# Fitting a minibinder to Exportin-2

The target is the importin N-terminal domain of Drosophila melanogaster Exportin-2: AEKLLESTELQQNYPILLLNLIDKAQMDMTTRVAGAIAFKNYIKRNWAAHLDSDGPDRIHESDRNTIKTLIVTLMLH

The starting design, our first lead, is an 85-residue minibinder: NRRAKRKRMRKNTQALKAALRRAKRAGRRNIASLLAAAGGMEGLSPPDLAPVLFFRALIRDLNDLEDILDEFEAEFDALDAADAQ

This is the structural model for those sequences.
Amino acid sequence: AEKLLESTELQQNYPILLLNLIDKAQMDMTTRVAGAIAFKNYIKRNWAAHLDSDGPDRIHESDRNTIKTLIVTLMLH
Amino acid sequence: NRRAKRKRMRKNTQALKAALRRAKRAGRRNIASLLAAAGGMEGLSPPDLAPVLFFRALIRDLNDLEDILDEFEAEFDALDAADAQ
């Protein structure tokens, strides 16, 4: 499960899918809140990974830009 | 270059924190608007209660996320201090 999650988290657009889940008004509130928690944990694991080394960036730059926009807009609904 | 990477990451982190603060303000405004329309918590019907509870839960989660980003900034500062030694 952790290996599958780690592989999935490296995919471009993965954090965007989590944010879209949170934004999905037809989804039950428990699932939307769980999505928010998963997004928080995704950021905790990946945002600053390999800060003190030459390891690869774990979050695509396009996703970083979209996260900054989408996190605000989901609150507007 | 690790120093350049750290500088870029600090900028990204500050930008995300600014976005989180904007998101929390928007969420708080939505809660206030719902409460004003209902005349307070007492006037919320079940369909209106769910959005209030959702926005409150989400704001709490974003507070936690901002704390996580603060921890990253502390790590940035520690690494900068080590480089200055």

The site is mostly helical. The target offers hydrophobic side chains such as Phe39, Trp47, Ile71 and Met75, positive charges at Lys40, Lys44, Arg64 and Lys68, and a loop spanning His50 to Gly55. Two binder helices lie against this surface. Nothing here has been assayed: all structures and effects on binding are a model's predictions.

## Mutant 1

True or false: the binder with Asn12 to Asp and Phe54 to Leu binds less tightly than the current lead?

False; predicted binding is roughly equal. Asp12 replaces a hydrogen bond to target Lys68 with salt bridges to Arg64 and Lys68. The smaller Leu54 keeps target Arg32 but loses Ile22 and Met29. Gain and loss may cancel, and the lead stays.

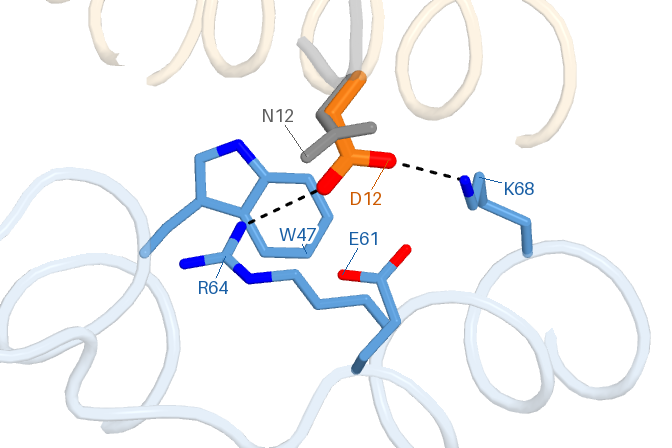
Asn12 to Asp, with the old side chain gray, the new one orange, and target Trp47, Glu61, Arg64 and Lys68 blue. These views use one predicted model apiece and draw its polar contacts as dashes; the text follows the consensus of the predictions, so the two can differ.

## Mutant 2

Is it true, as a colleague might suggest, that Lys5 to Gln with Leu62 to Val weakens binding?

Yes, predicted binding is far weaker. In the lead, Lys5 hydrogen-bonds to the target's loop backbone and Leu62 rests on target Ile71. Shorter side chains may not reach, but the mutant cannot be placed reliably, so its contacts are unknown.

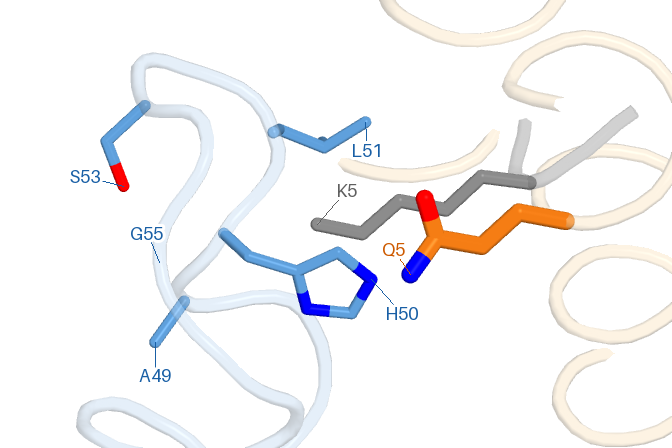
Lys5 to Gln beside target His50, Ser53 and Gly55.

## Mutant 3

Would Thr13 to Val with Glu75 to Val count as affinity maturation?

No, computed affinity falls sharply. Valine matches threonine's size but lacks its hydroxyl, so the hydrogen bond to target Trp47 disappears. Val75 still touches target Leu51, making position 13 the likelier cause, though neither substitution is tested alone.

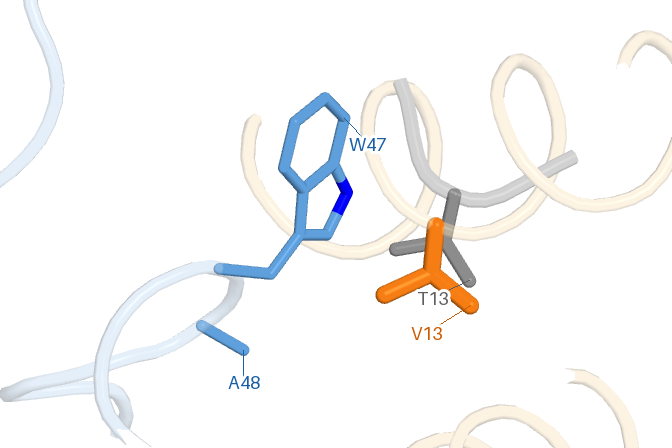
Thr13 to Val beside target Trp47 and Ala48.

## Mutant 4

Do Arg2 to Ser, Ala26 to Leu and Leu69 to Gln leave binding unchanged?

No, modelled binding slips slightly. Ser2, like the arginine, only grazes the target's loop, while Leu26 settles against target Leu76. Gln69 gains a hydrogen bond to target Trp47 as binder Thr13 loses its own, perhaps an unfavorable exchange.

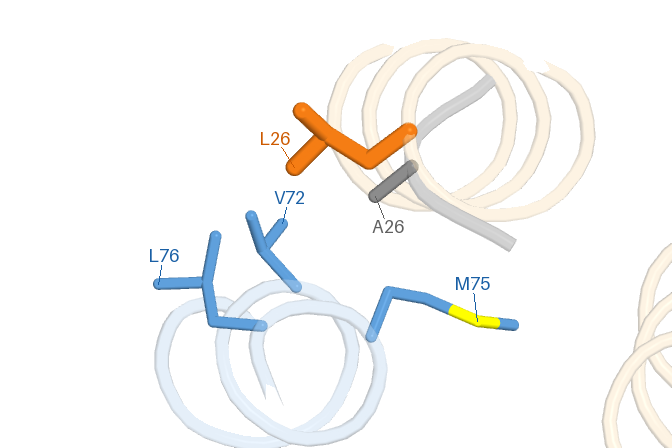
Ala26 to Leu near target Val72, Met75 and Leu76.

## Mutant 5

True or false: Ala15 to Glu, Ala50 to Arg and Glu75 to Gln together loosen binding?

False; predicted binding is slightly tighter, and this becomes the current lead. Glu15 keeps alanine's contact with target Lys68 and adds a salt bridge, a plausible source of the gain. Arg50 merely brushes target Asp28 and Met29, and Gln75 lets go of target Leu51.

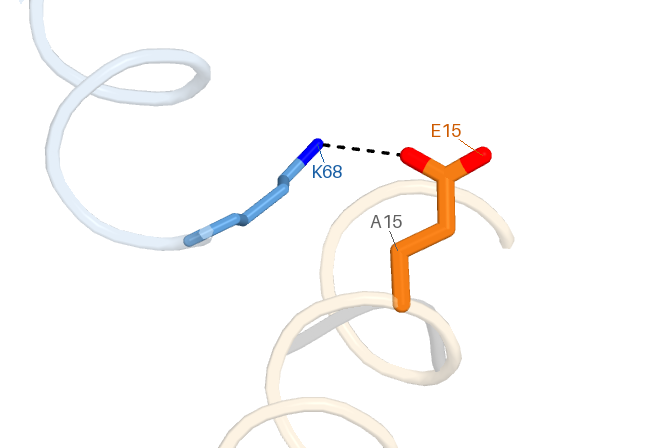
Ala15 to Glu beside target Lys68.

## Mutant 6

Would a colleague be justified in expecting poorer binding from Asn12 to Ile, Leu20 to Val and Ile68 to Lys?

Yes, the prediction is far poorer. Ile12 cannot hydrogen-bond to target Lys68, and Val20 retreats from target Ile71. The binder's new Lys68 loses contact with target Lys40 and sits beside target Lys44, where like charges may repel.

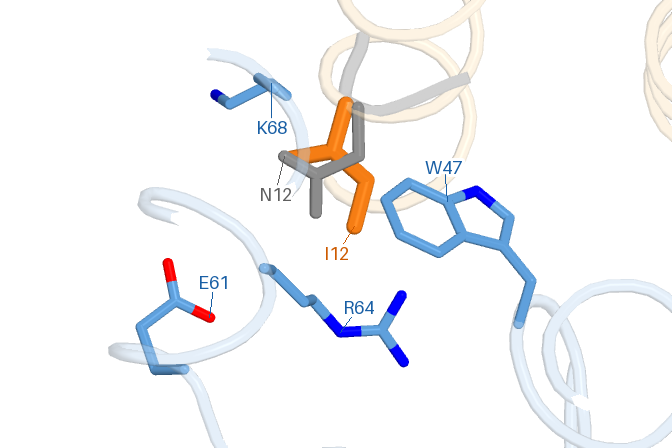
Asn12 to Ile among target Trp47, Glu61, Arg64 and Lys68.

## Mutant 7

Would Thr13 to Val, Asn30 to Val and Phe72 to Met mature affinity?

No, they greatly erode predicted affinity. The valines cannot make the lead's side-chain hydrogen bonds, from Thr13 to target Trp47 and from Asn30 to the backbone of target Met75. Methionine also replaces a ring lying against target Trp47. No dependable bound structure emerges, although the echo of mutant 3 casts suspicion on Val13.

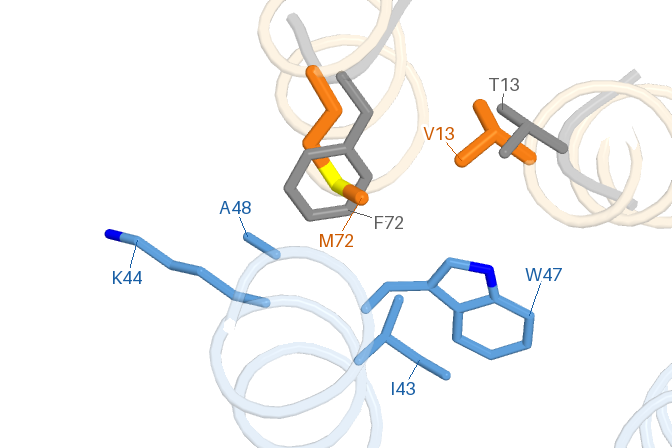
Phe72 to Met and Thr13 to Val around target Lys44, Trp47 and Ala48.

## Mutant 8

Is binding unchanged by Pro51 to Lys and Leu65 to Ile?

No, predicted binding goes up, and both substitutions carry forward. The contacts do not explain why: Lys51 only skims target His77, and Ile65 keeps target Phe39 and Lys40 while losing Ile43. Replacing proline, which lacks a backbone amide hydrogen, might help the binder's second helix.

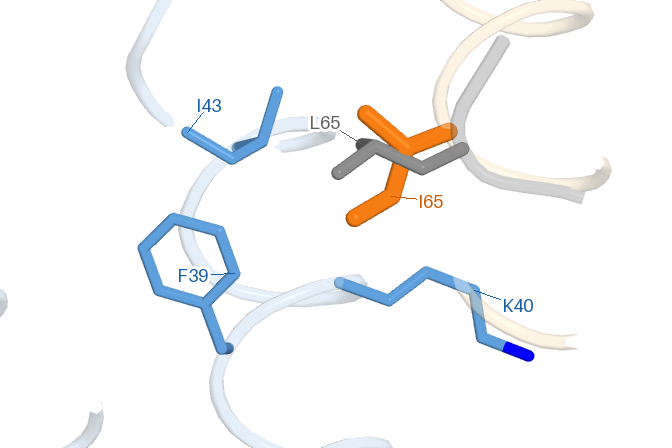
Leu65 to Ile beside target Phe39, Lys40 and Ile43.

## Mutant 9

True or false: Met9 to Leu, Asn12 to Asp and Asp61 to Val give a weaker binder than the current lead?

False; computed binding is about level, so the lead stands. Leu9 trades target Leu51 and Arg64 for Ala48. Asp12 again pairs with target Arg64 and Lys68, possibly offsetting the salt bridges to target Lys40 lost at binder positions 61 and 64.

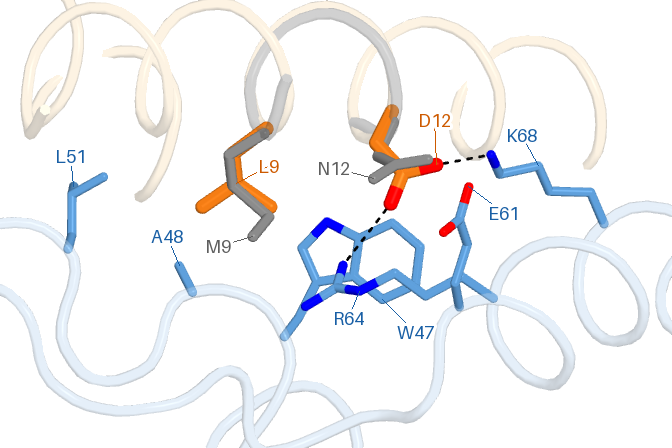
Met9 to Leu and Asn12 to Asp near target Trp47, Leu51, Arg64 and Lys68.

## Mutant 10

Suppose a colleague thinks Met9 to Leu, Arg50 to Gly and Phe72 to Ile impair binding. Does the model agree?

No, predicted binding is comparable, and the lead is kept. Leu9 and Ile72 both touch target Trp47 and Ala48, apparently enough hydrophobic cover without the aromatic ring. Position 50 hardly meets the target with either residue.

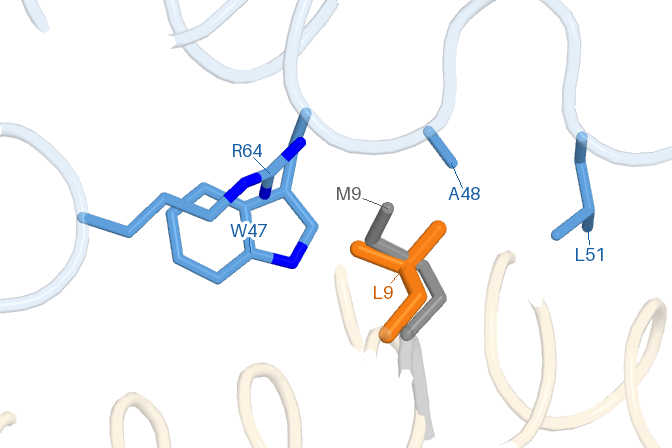
Met9 to Leu among target Trp47, Ala48, Leu51 and Arg64.

## Mutant 11

Are Ala57 to Phe, Asp61 to Val and Phe72 to Val an affinity-maturing set?

No, modelled affinity stays flat, and none is adopted. Phe57 spreads across target Val33, Ala36 and Ile37, a patch alanine scarcely reaches. That may balance the losses, as Val61 gives up target Lys40 and Val72 gives up target Lys44 and Trp47.

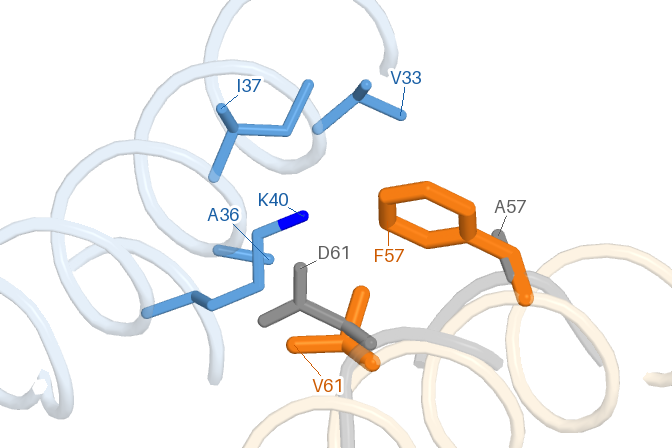
Asp61 to Val and Ala57 to Phe near target Val33, Ala36, Ile37 and Lys40.

## Mutant 12

Do Leu20 to Ile and Phe72 to Val leave binding as it is?

Yes, the prediction is essentially unchanged, as is the lead. Position 20 remains at the fringe of target Ile71, and Val72 retains only target Ala48. The ring's wider reach therefore seems dispensable.

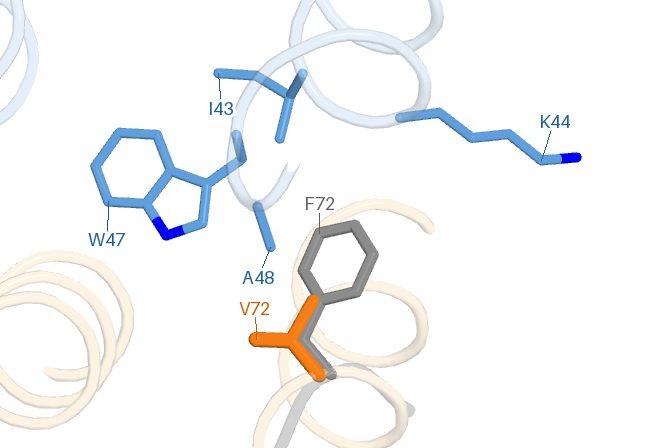
Phe72 to Val beside target Ile43, Lys44, Trp47 and Ala48.

## Mutant 13

True or false: combining Asp61 to Val, Phe72 to Val and Phe76 to Ile weakens binding?

False; predicted binding tightens slightly, making this the current lead. Val61, Val72 and Ile76 keep hydrophobic contact with target Ala36, Ala48 and Leu51 respectively, while the salt bridges to target Lys40 go. Binder Leu16 now reaches target Lys68, and binder Gln75 meets target Leu51. Smaller side chains may let the helices settle better, but no single substitution can take the credit.

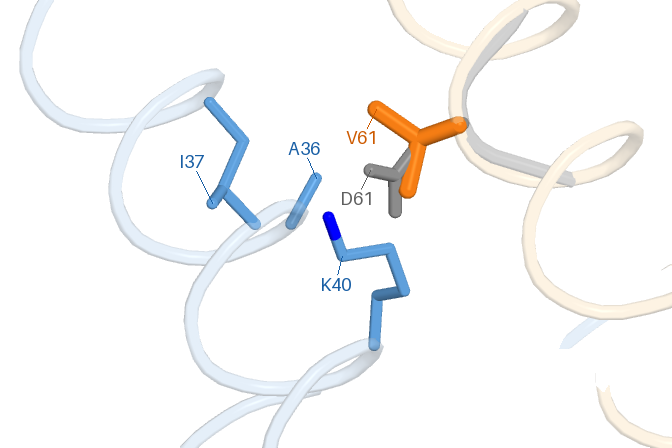
Asp61 to Val beside target Ala36, Ile37 and Lys40.

## Mutant 14

If a colleague expects Asn30 to Gln with Phe54 to Leu to bind more poorly, should we agree?

No, computed binding is similar, and the lead holds. Gln30 preserves the hydrogen bond to the backbone of target Met75 and also reaches that of Leu76. Leu54 loses target Ile22 but stays against Met29 and Arg32. Both seem to preserve the chemistry needed.

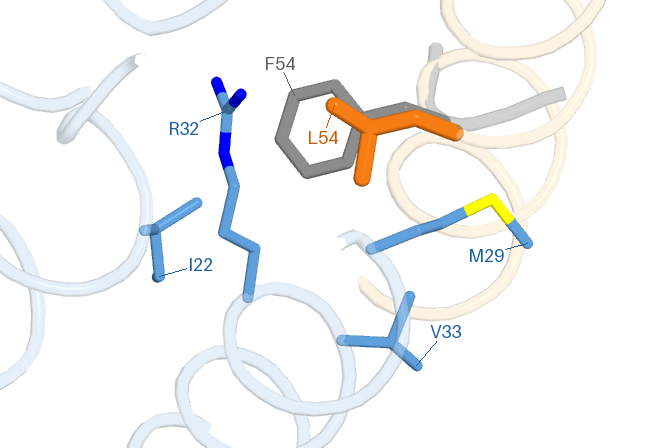
Phe54 to Leu among target Ile22, Met29, Arg32 and Val33.

## Mutant 15

Would Lys5 to Arg, Met9 to Leu and Leu20 to Ala improve affinity?

No, predicted affinity declines, and the local contacts offer little explanation. Arg5 still holds the target's loop and adds a salt bridge to target Asp57, Leu9 keeps methionine's partners, and position 20 stays marginal. Alanine might support the binder's own core less well, since its second helix loses contacts with target Ile22, Met29 and Leu74.

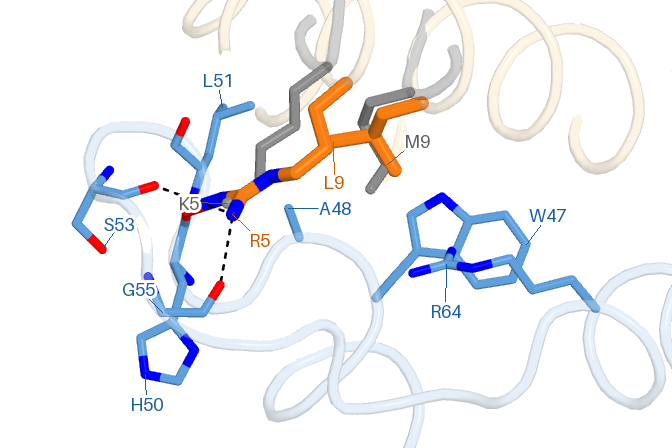
Lys5 to Arg and Met9 to Leu near target Trp47, His50, Leu51 and Ser53.

## Mutant 16

Does binding stay the same with Asn12 to Met, Ile65 to Gln and Ile68 to Glu?

No, modelled binding goes down, even though Glu68 forms salt bridges with target Lys40 and Lys44. Met12 forfeits the hydrogen bond to target Lys68, and Gln65 puts a polar amide against target Phe39. Those costs may outweigh the charge pairing.

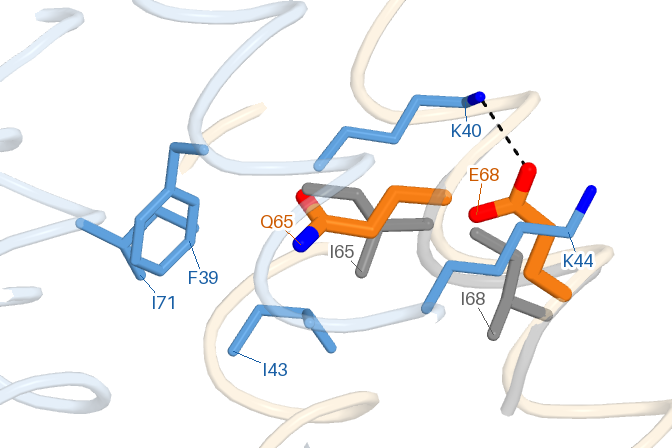
Ile65 to Gln and Ile68 to Glu near target Phe39, Lys40 and Lys44.

## What this target wants

The best design is mutant 13, which includes the substitutions of mutants 5 and 8 and is predicted to bind far better than the start: NRRAKRKRMRKNTQELKAALRRAKRAGRRNIASLLAAAGGMEGLSPPDLRKVLFFRALIRVLNDIEDILDEVEAQIDALDAADAQ

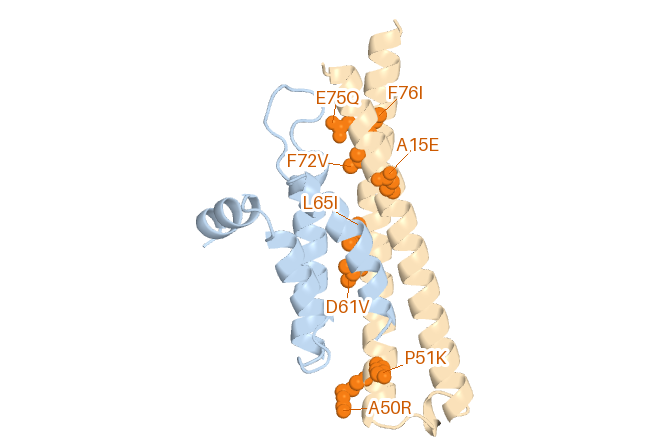
The final complex, with the target pale blue, the binder pale orange and side chains that differ from the start as orange spheres.

On the binder's first helix, the predictions favor well-placed polar groups: Lys5 for the target's loop backbone, Thr13 for target Trp47, Asn or Asp at 12 and Glu15 for target Lys68, and an amide at 30 for the backbone of target Met75. Binder Met9 and Leu16 add hydrophobic cover around target Trp47.

On the second helix, they favor hydrophobic side chains at 54, 58, 62, 65 and 68, continuing through 72, 76 and 79 toward target Leu51. Bulk appears optional in places, since valine serves at 61 and 72 and isoleucine at 76. Lys51 with Ile65 is preferred to proline with leucine.

Because substitutions come in groups here, the cautions are inferences. The predictions disfavor designs that remove the hydroxyl at binder position 13, make 12 hydrophobic, shorten 5 and 62 together, shrink 20, or bring polarity and charge to 65 and 68. Extra salt bridges do not guarantee better predicted binding.